A protein surface that mixes greasy side chains with charged ones poses an awkward problem: a binder has to cover the first kind without stranding the second away from water. This site on an acyl-CoA thioesterase from Mycobacteriaceae was such a surface, made of helices and neighboring loops, and the binder was a 63-residue miniprotein. Nothing was measured in a lab, so every structure and every effect described here came from computation.

The target sequence: MTHGNTGTHRSDVADFVVTRSVSTRWADIDLFGHMTASVYGQLFDTAINGWLVQEAGYEPERAGIIGVVAHYECDYHREVRFPEALTVGLRVDSIGRTSVTYHAALFGAAGPDGQPRHLAAEARWVHVYIDRLRRRPVEIPSELRAFLELTGDRR

The starting binder: GKPLFERRLRVQAPDGDIVDIRILVFPDRFDPTKYFAVVRLEYGDKIHVSSFVINEAEFEAIR

Co-folded model of the target and the binder:
């Protein structure tokens, strides 16, 4: 009898409502065949912002209120290689008055036989929304808040 | 702000699956003749949320 709660772990790409494709680049490989930590950050940044632009109607060049990265932490589990088709799973962990915290997980390419994609890295990623002109934290716009809340709603 | 309109409905698709639809509508930030819709679709085990601008005729069709 080993019914641990498996519904709270986000270790499989299939558990993520939001997924984004990203790719490794030749230029990102160091002399030892590895990718540095900053490359992983760029992949997460690309996935999160790409999702907001494409699905939430976020237009950073026109917006008077913009999300900036206030903090992130990343845990590395498995190396990614070039070339490799990667997938970022994205979950809205919490929504504050001015901030949003995401859990983001980077998955490697699918194995042969349809095996699950391996977890390569995961991150806790914090955006703070600021007034572009005043450069002060402000409330998340109501329509964006609604988009994020509906994405986090598991019903 | 509070949305101008919100609606939740459940409809049966031709294949028998239930589609759960939630719609929220806000004023558009840039064009007072337009609106900004946030739509969540749940169909089977899939969820998709997207946002887009709609005009007044499209909003009337939703109401």
């Amino acid at each position: 009898m080993t019914h641990g709660n498996t519904g709270t772990h986000r270790s499989d790409v299939a558990d993520f409502v939001v997924t984004r494709s990203v790719s490794t680049r030749w230029a990102d490989i160091d002399l030892f065949g590895h990718m540095t930590a900053s490359v992983y950050g760029q992949l997460f940044d690309t996935a999160i912002n790409g999702w907001l632009v494409q699905e939430a109607g976020y237009e950073p060049e026109r917006a008077g209120i913009i999300g900036v990265v206030a903090h992130y932490e990343c845990d590395y589990h498995r190396e990614v290689r070039f070339p490799e088709a990667l997938t970022v799973g994205l979950r809205v962990d919490s929504i504050g008055r001015t901030s949003v915290t995401y859990h983001a997980a980077l998955f490697g390419a699918a194995g042969p036989d349809g095996q699950p994609r391996h977890l390569a890295a995961e991150a806790r990623w914090v955006h703070v929304y600021i007034d572009r002109l005043r450069r002060r934290p402000v409330e998340i716009p109501s329509e964006l808040r609604a988009f994020l809340e509906l994405t986090g709603d598991r019903r | 702000g509070k949305p101008l309109f919100e609606r939740r409905l459940r409809v049966q698709a031709p294949d028998g699956d239930i589609v759960d639809i939630r719609i929220l509508v806000f004023p558009d930030r840039f064009d007072p003749t337009k609106y900004f819709a946030v739509v969540r679709l749940e169909y089977g085990d899939k969820i998709h949320v997207s946002s887009f601008v709609i005009n007044e005729a499209e909003f009337e069709a939703i109401r």

The binder met the site with a sheet of four strands. Its Leu24, Val38 and Val49 lay against the target helix carrying Phe147 and Leu150, its Arg22 and Arg40 reached toward the target's Asp153, and its fourth strand ran alongside the target's Glu55. Each mutant was built from, and compared with, the best design so far, called the reference.

The first mutant combined R22E, F26L and R40Y, and was predicted to bind far less tightly than the reference. The binder's Arg22 had formed a salt bridge with the target's Asp153, Phe26 had rested on the target helix around Glu143, and Arg40 had hydrogen bonded to the backbone of the target's Leu150 and Asp153. The mutant had no reliable placement. Swapping two positive charges for an acid and a ring near an aspartate was plausibly costly, but the three effects could not be separated.

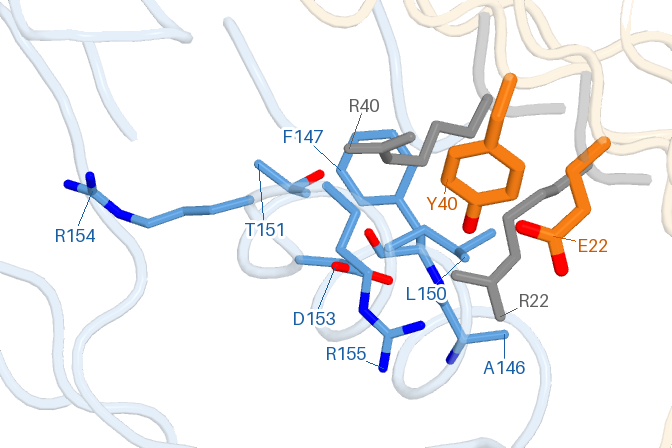
R40Y and R22E overlaid on the reference pose near target Leu150, Asp153 and Arg155, with old side chains gray, new ones orange and target residues blue. Each close-up shows one of several predicted models, with close polar atoms joined by dashes; the description keeps to bonds found in a majority of the models.

Bearing R22H alone, the binder had about the same predicted affinity. On the second strand, histidine kept the contact with the target's Leu150 but gave up the salt bridge to Asp153, which suggested that this charge pair contributed little. Arg22 stayed.

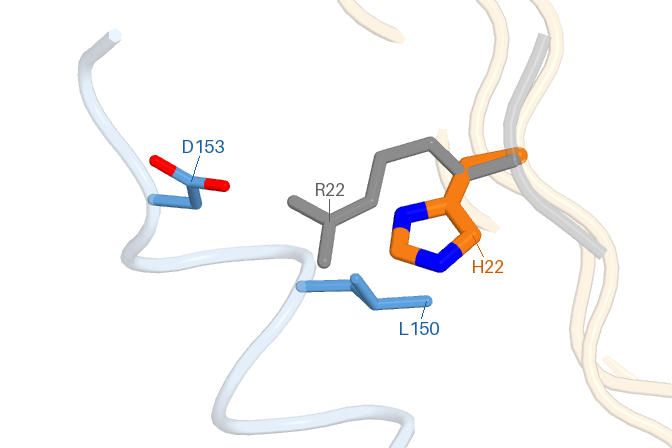
R22H beside target Leu150 and Asp153.

Next came S51H, which neither raised nor lowered the computed affinity appreciably. The binder's fourth strand kept its backbone hydrogen bond with the target's Glu55, and histidine added bonds to the backbone of Glu55 and Gly57. Elsewhere, the binder's Leu24 and His48 lost their contacts, perhaps offsetting the gain. The mutation was not kept.

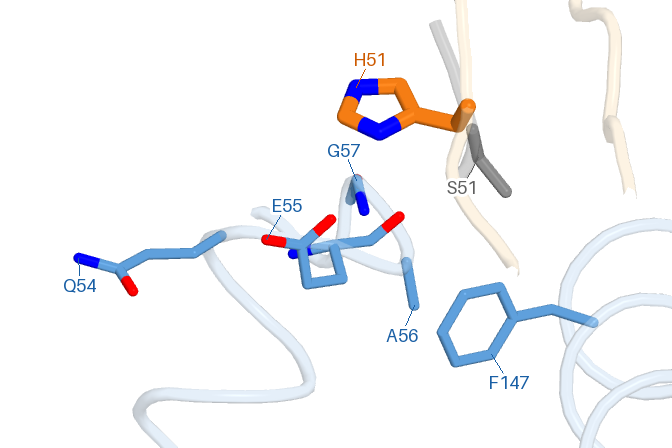
S51H with target Glu55, Ala56 and Gly57.

Given S50K, the model expected improved binding. The binder's serine, also on the fourth strand, had only grazed the target's Glu55 and Phe147. Lysine formed a salt bridge with Glu55 and a hydrogen bond to the backbone of Gln54, so its length and positive charge probably put an underused position to work. This mutant became the reference.

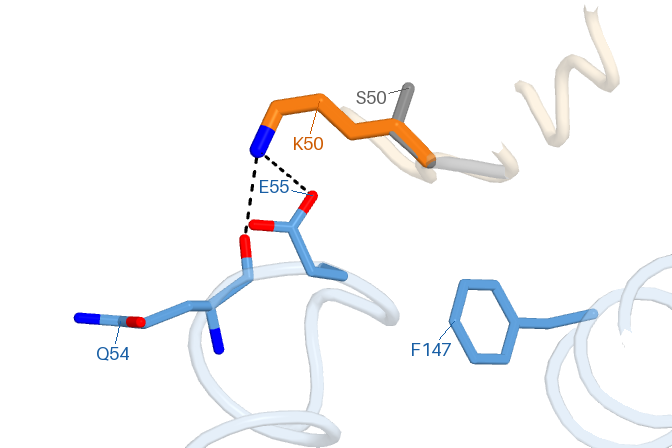
S50K with target Gln54, Glu55 and Phe147.

F36V appeared favorable to binding in the prediction. On the binder's third strand, phenylalanine had touched the target's Gly57 and Glu143. Valine kept only Glu143, while the binder's nearby Val38 gained a contact with that same residue. Removing a bulky ring may have let the sheet settle better against the helix, and valine is well suited to strands. The mutation was carried forward.

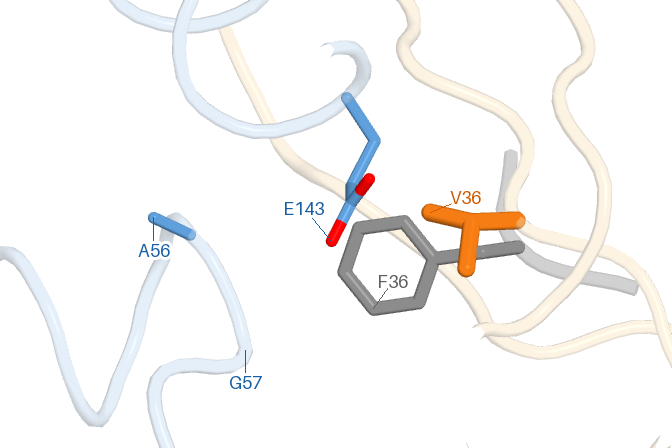
F36V near target Ala56, Gly57 and Glu143.

A mutant carrying R8Y, F30W and V38Y was expected to bind much more weakly than the reference. In the binder, Arg8 had made no lasting contact, Phe30 had leaned on the target's Ala63 from a loop, and Val38 had sat against the target's Glu143, Ala146, Phe147 and Leu150. No credible complex emerged. Crowding by tyrosine at such an enclosed position was a reasonable suspect, though it was never tested alone.

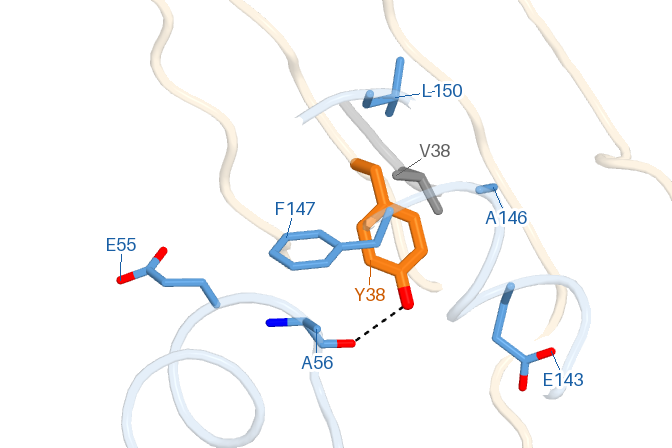
V38Y among target Glu143, Ala146, Phe147 and Leu150.

With R10Q, the binder held the target with essentially unchanged predicted strength. Neither arginine nor glutamine engaged the target steadily from this spot on the first strand, so the lost charge presumably mattered little. The reference stood.

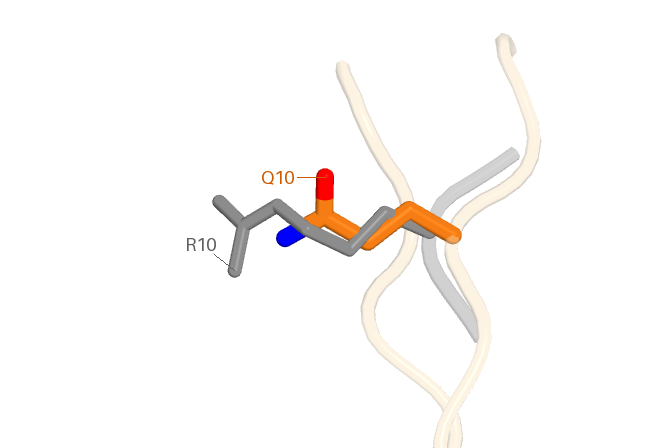
R10Q, with no target residue close enough to be drawn.

H48K left the modelled affinity about where it was. The binder's histidine had hydrogen bonded to the target's Glu55, and lysine made a salt bridge instead, while the binder's Val38 lost touch with Glu143. With the binder's Lys50 already paired to Glu55, another positive charge may have had little to add. His48 was retained.

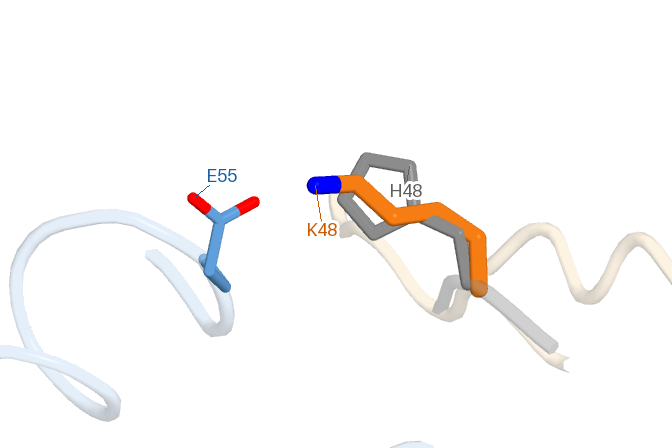
H48K beside target Glu55.

For E42R, V49Q and K50H together, the model expected sharply diminished binding. The binder's Glu42 had merely brushed the target's Arg155, but Val49 had nestled against Phe147, Leu150 and Thr151, and Lys50 had paired with Glu55. The mutant could not be placed with any certainty. It put a polar amide on a greasy patch, removed a helpful lysine and set arginine near arginine, any of which might have hurt.

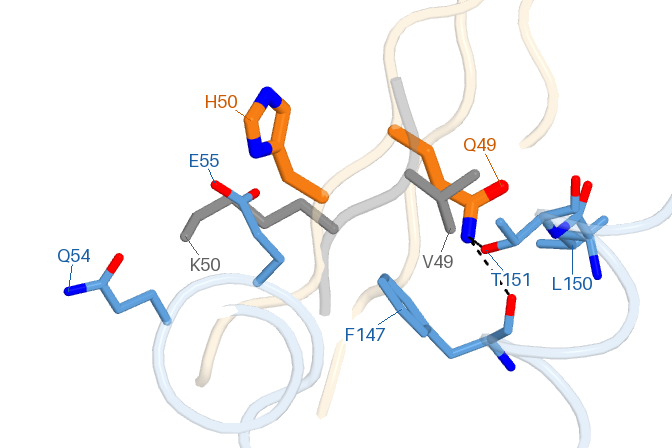
V49Q and K50H with target Gln54, Glu55, Phe147, Leu150 and Thr151.

The combination of F5H, E42Q and I47W seemed, by computation, to favor binding. The binder's position 5 had no steady contact before or after, and Gln42 only skimmed the target's Arg154 and Arg155. The visible change was on the fourth strand: Ile47 had touched only the target's Val17, whereas tryptophan also covered Thr151 and Arg154 and hydrogen bonded to the Thr151 backbone. A broad ring with an NH donor would suit that partly polar edge, although no mutant isolated its contribution. All three mutations entered the reference.

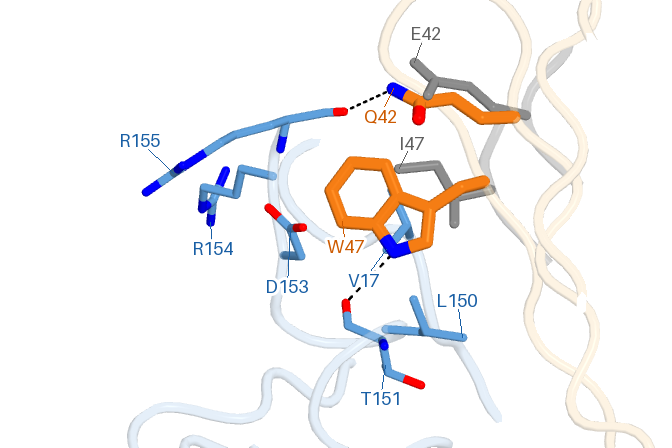
I47W and E42Q near target Val17, Thr151, Arg154 and Arg155.

The F26L mutant was predicted to bind about as well as the reference. On the binder's second strand, leucine still touched the target's Ser142 and Glu143 but no longer Ala146, and the binder's Val38 traded Glu143 for Leu150. A smaller hydrophobic group apparently sufficed, making F26L a less likely cause of the first mutant's result. Phe26 remained.

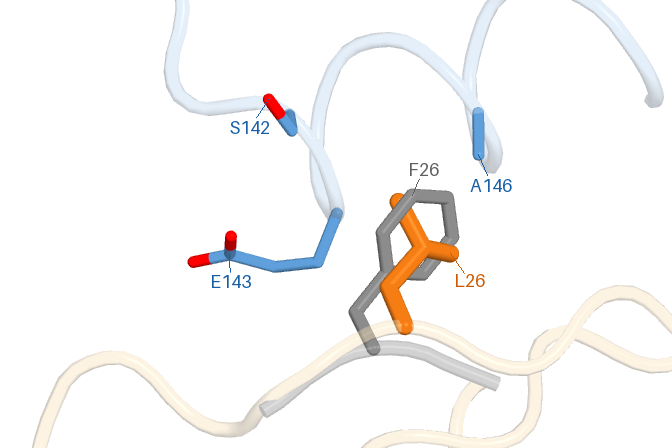
F26L against target Ser142, Glu143 and Ala146.

Bearing V49H, the binder engaged the target far less strongly in the model. No trustworthy arrangement replaced the one in which its valine had met the target's Phe147, Leu150 and Thr151. Histidine is larger and more polar, as was the glutamine tried earlier, so this spot likely called for a compact hydrocarbon side chain. Here a single mutation was enough to lose the pose, and Val49 stayed.

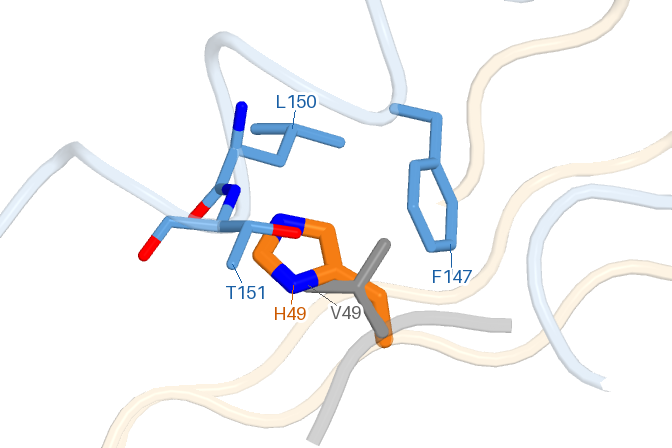
V49H overlaid on the reference pose by target Phe147, Leu150 and Thr151.

Then came V38S, R40M and Q42E, which together lowered the computed affinity greatly and left no dependable pose. Serine offered less nonpolar surface than the binder's Val38 had presented to the target's Ala146 and Phe147. Methionine could not reproduce the hydrogen bonds from Arg40 to the target backbone at Leu150, Asp153 and Arg155, and Q42E restored the starting residue at the fringe. The blame could not be divided among them.

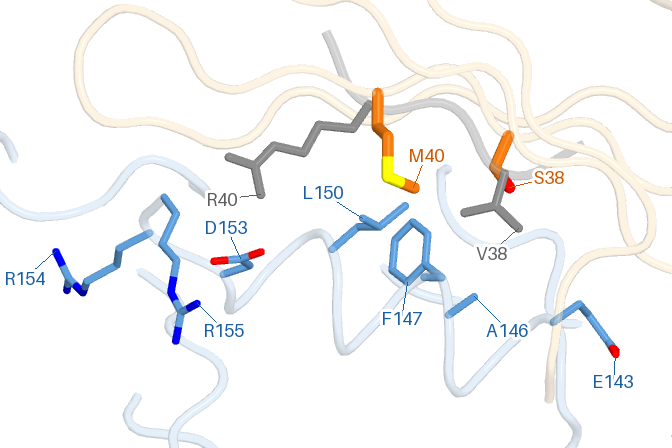
R40M and V38S overlaid on the reference pose near target Ala146, Phe147, Leu150 and Asp153.

Given L24I, the model expected practically unaltered binding. Both isomers reached from the binder's second strand to the target's Leu150, so hydrophobic character may have counted for more than the position of the branch. Leucine was kept.

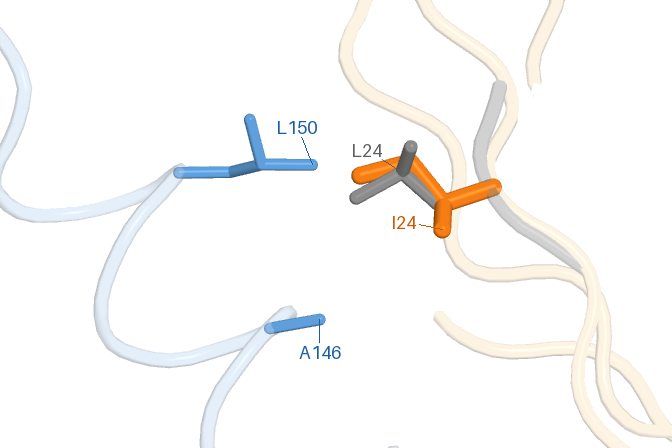
L24I next to target Ala146 and Leu150.

R40F, placed in the reference, appeared highly unfavorable to predicted binding. From the binder's third strand, arginine had lain across the target's Leu150 and hydrogen bonded to the backbone where that helix gave way to a loop. The phenylalanine mutant had no convincing pose. Helix ends expose carbonyl oxygens that welcome a positively charged donor, which phenylalanine cannot supply. Nor could the tyrosine and methionine in earlier mutants, so the same inference fitted all three. Arg40 stayed.

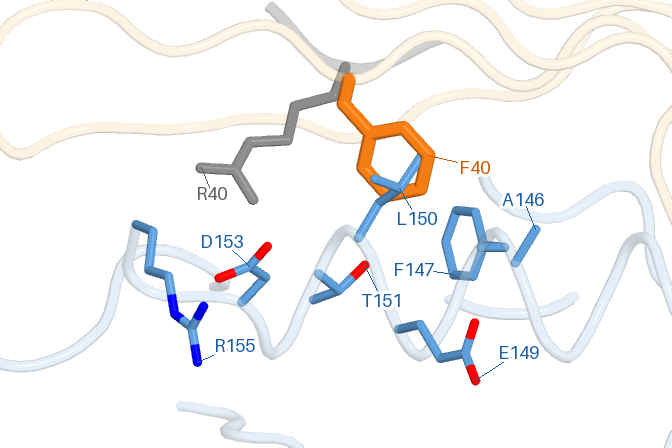
R40F overlaid on the reference pose near target Leu150, Asp153 and Arg155.

The S51V mutant was expected to bind less tightly than the reference. Valine preserved the backbone hydrogen bond with the target's Glu55 and the contact with Ala56, and even reached Phe147, while the binder's Arg22 lost its salt bridge to Asp153. These contacts did not readily explain the decline, since that bridge had seemed dispensable and the larger histidine had been tolerated at position 51. Serine remained.

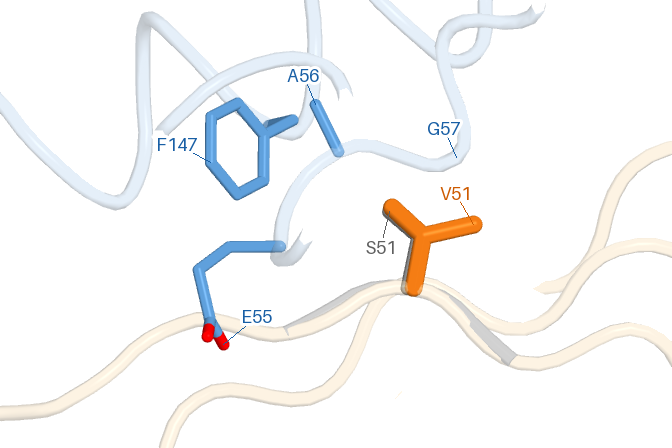
S51V with target Glu55, Ala56 and Phe147.

Bearing D45P, the binder showed much the same predicted strength. Either residue in this binder loop made only glancing contact with the target's Val17. The binder's Lys46 gained a hydrogen bond to the backbone of the target's Phe16, and Trp47 reached Asp153, but these additions brought no clear benefit and the mutation was dropped.

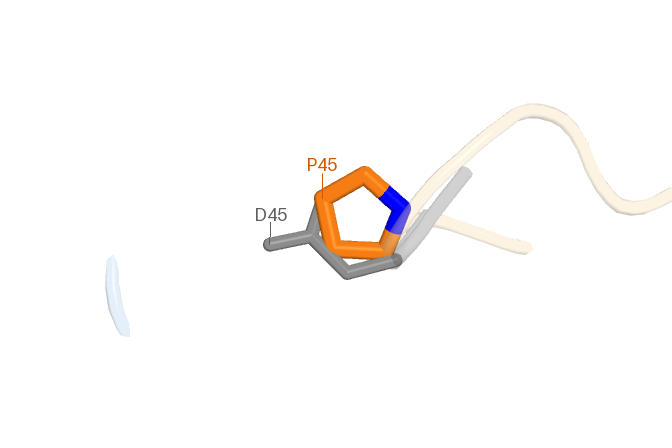
D45P, with no target residue near enough to be drawn.

The best design overall carried F5H, F36V, E42Q, I47W and S50K. It was predicted to bind far better than the starting binder, with a confidently modelled interface.

The final binder: GKPLHERRLRVQAPDGDIVDIRILVFPDRFDPTKYVAVVRLQYGDKWHVKSFVINEAEFEAIR

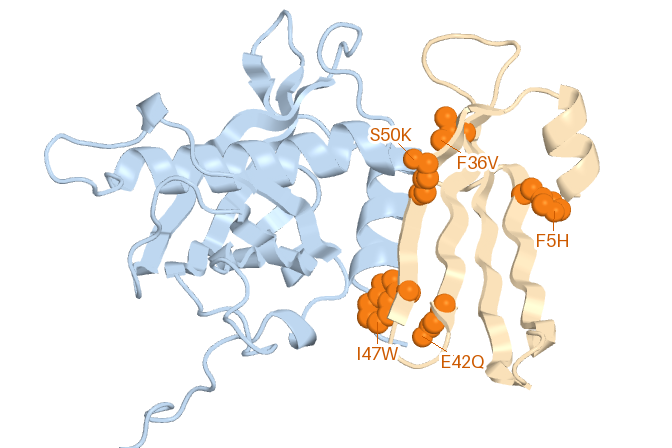
The final complex, with the target pale blue, the binder pale orange and the side chains that differ from the start as orange spheres.

For this target, the predictions favored a compact hydrophobic center bordered by well-placed hydrogen bond donors. The clearest preferences in the binder were valine at 49, against the target's Phe147, Leu150 and Thr151, and arginine at 40, bonding to the backbone at the end of that helix. Valine at 38 looked important too, though it was changed only alongside other residues. Around this center, the model preferred lysine at 50 for the target's Glu55 and valine over phenylalanine at 36. Tryptophan at 47 was the likeliest contributor among the three mutations that arrived together.

Binder positions 24 and 26 accepted similar hydrophobic residues, and 10, 22, 45 and 48 tolerated the replacements tried. The predictions argued against larger polar residues at 49, uncharged replacements at 40 and valine at 51, and against assuming that an added contact means tighter binding.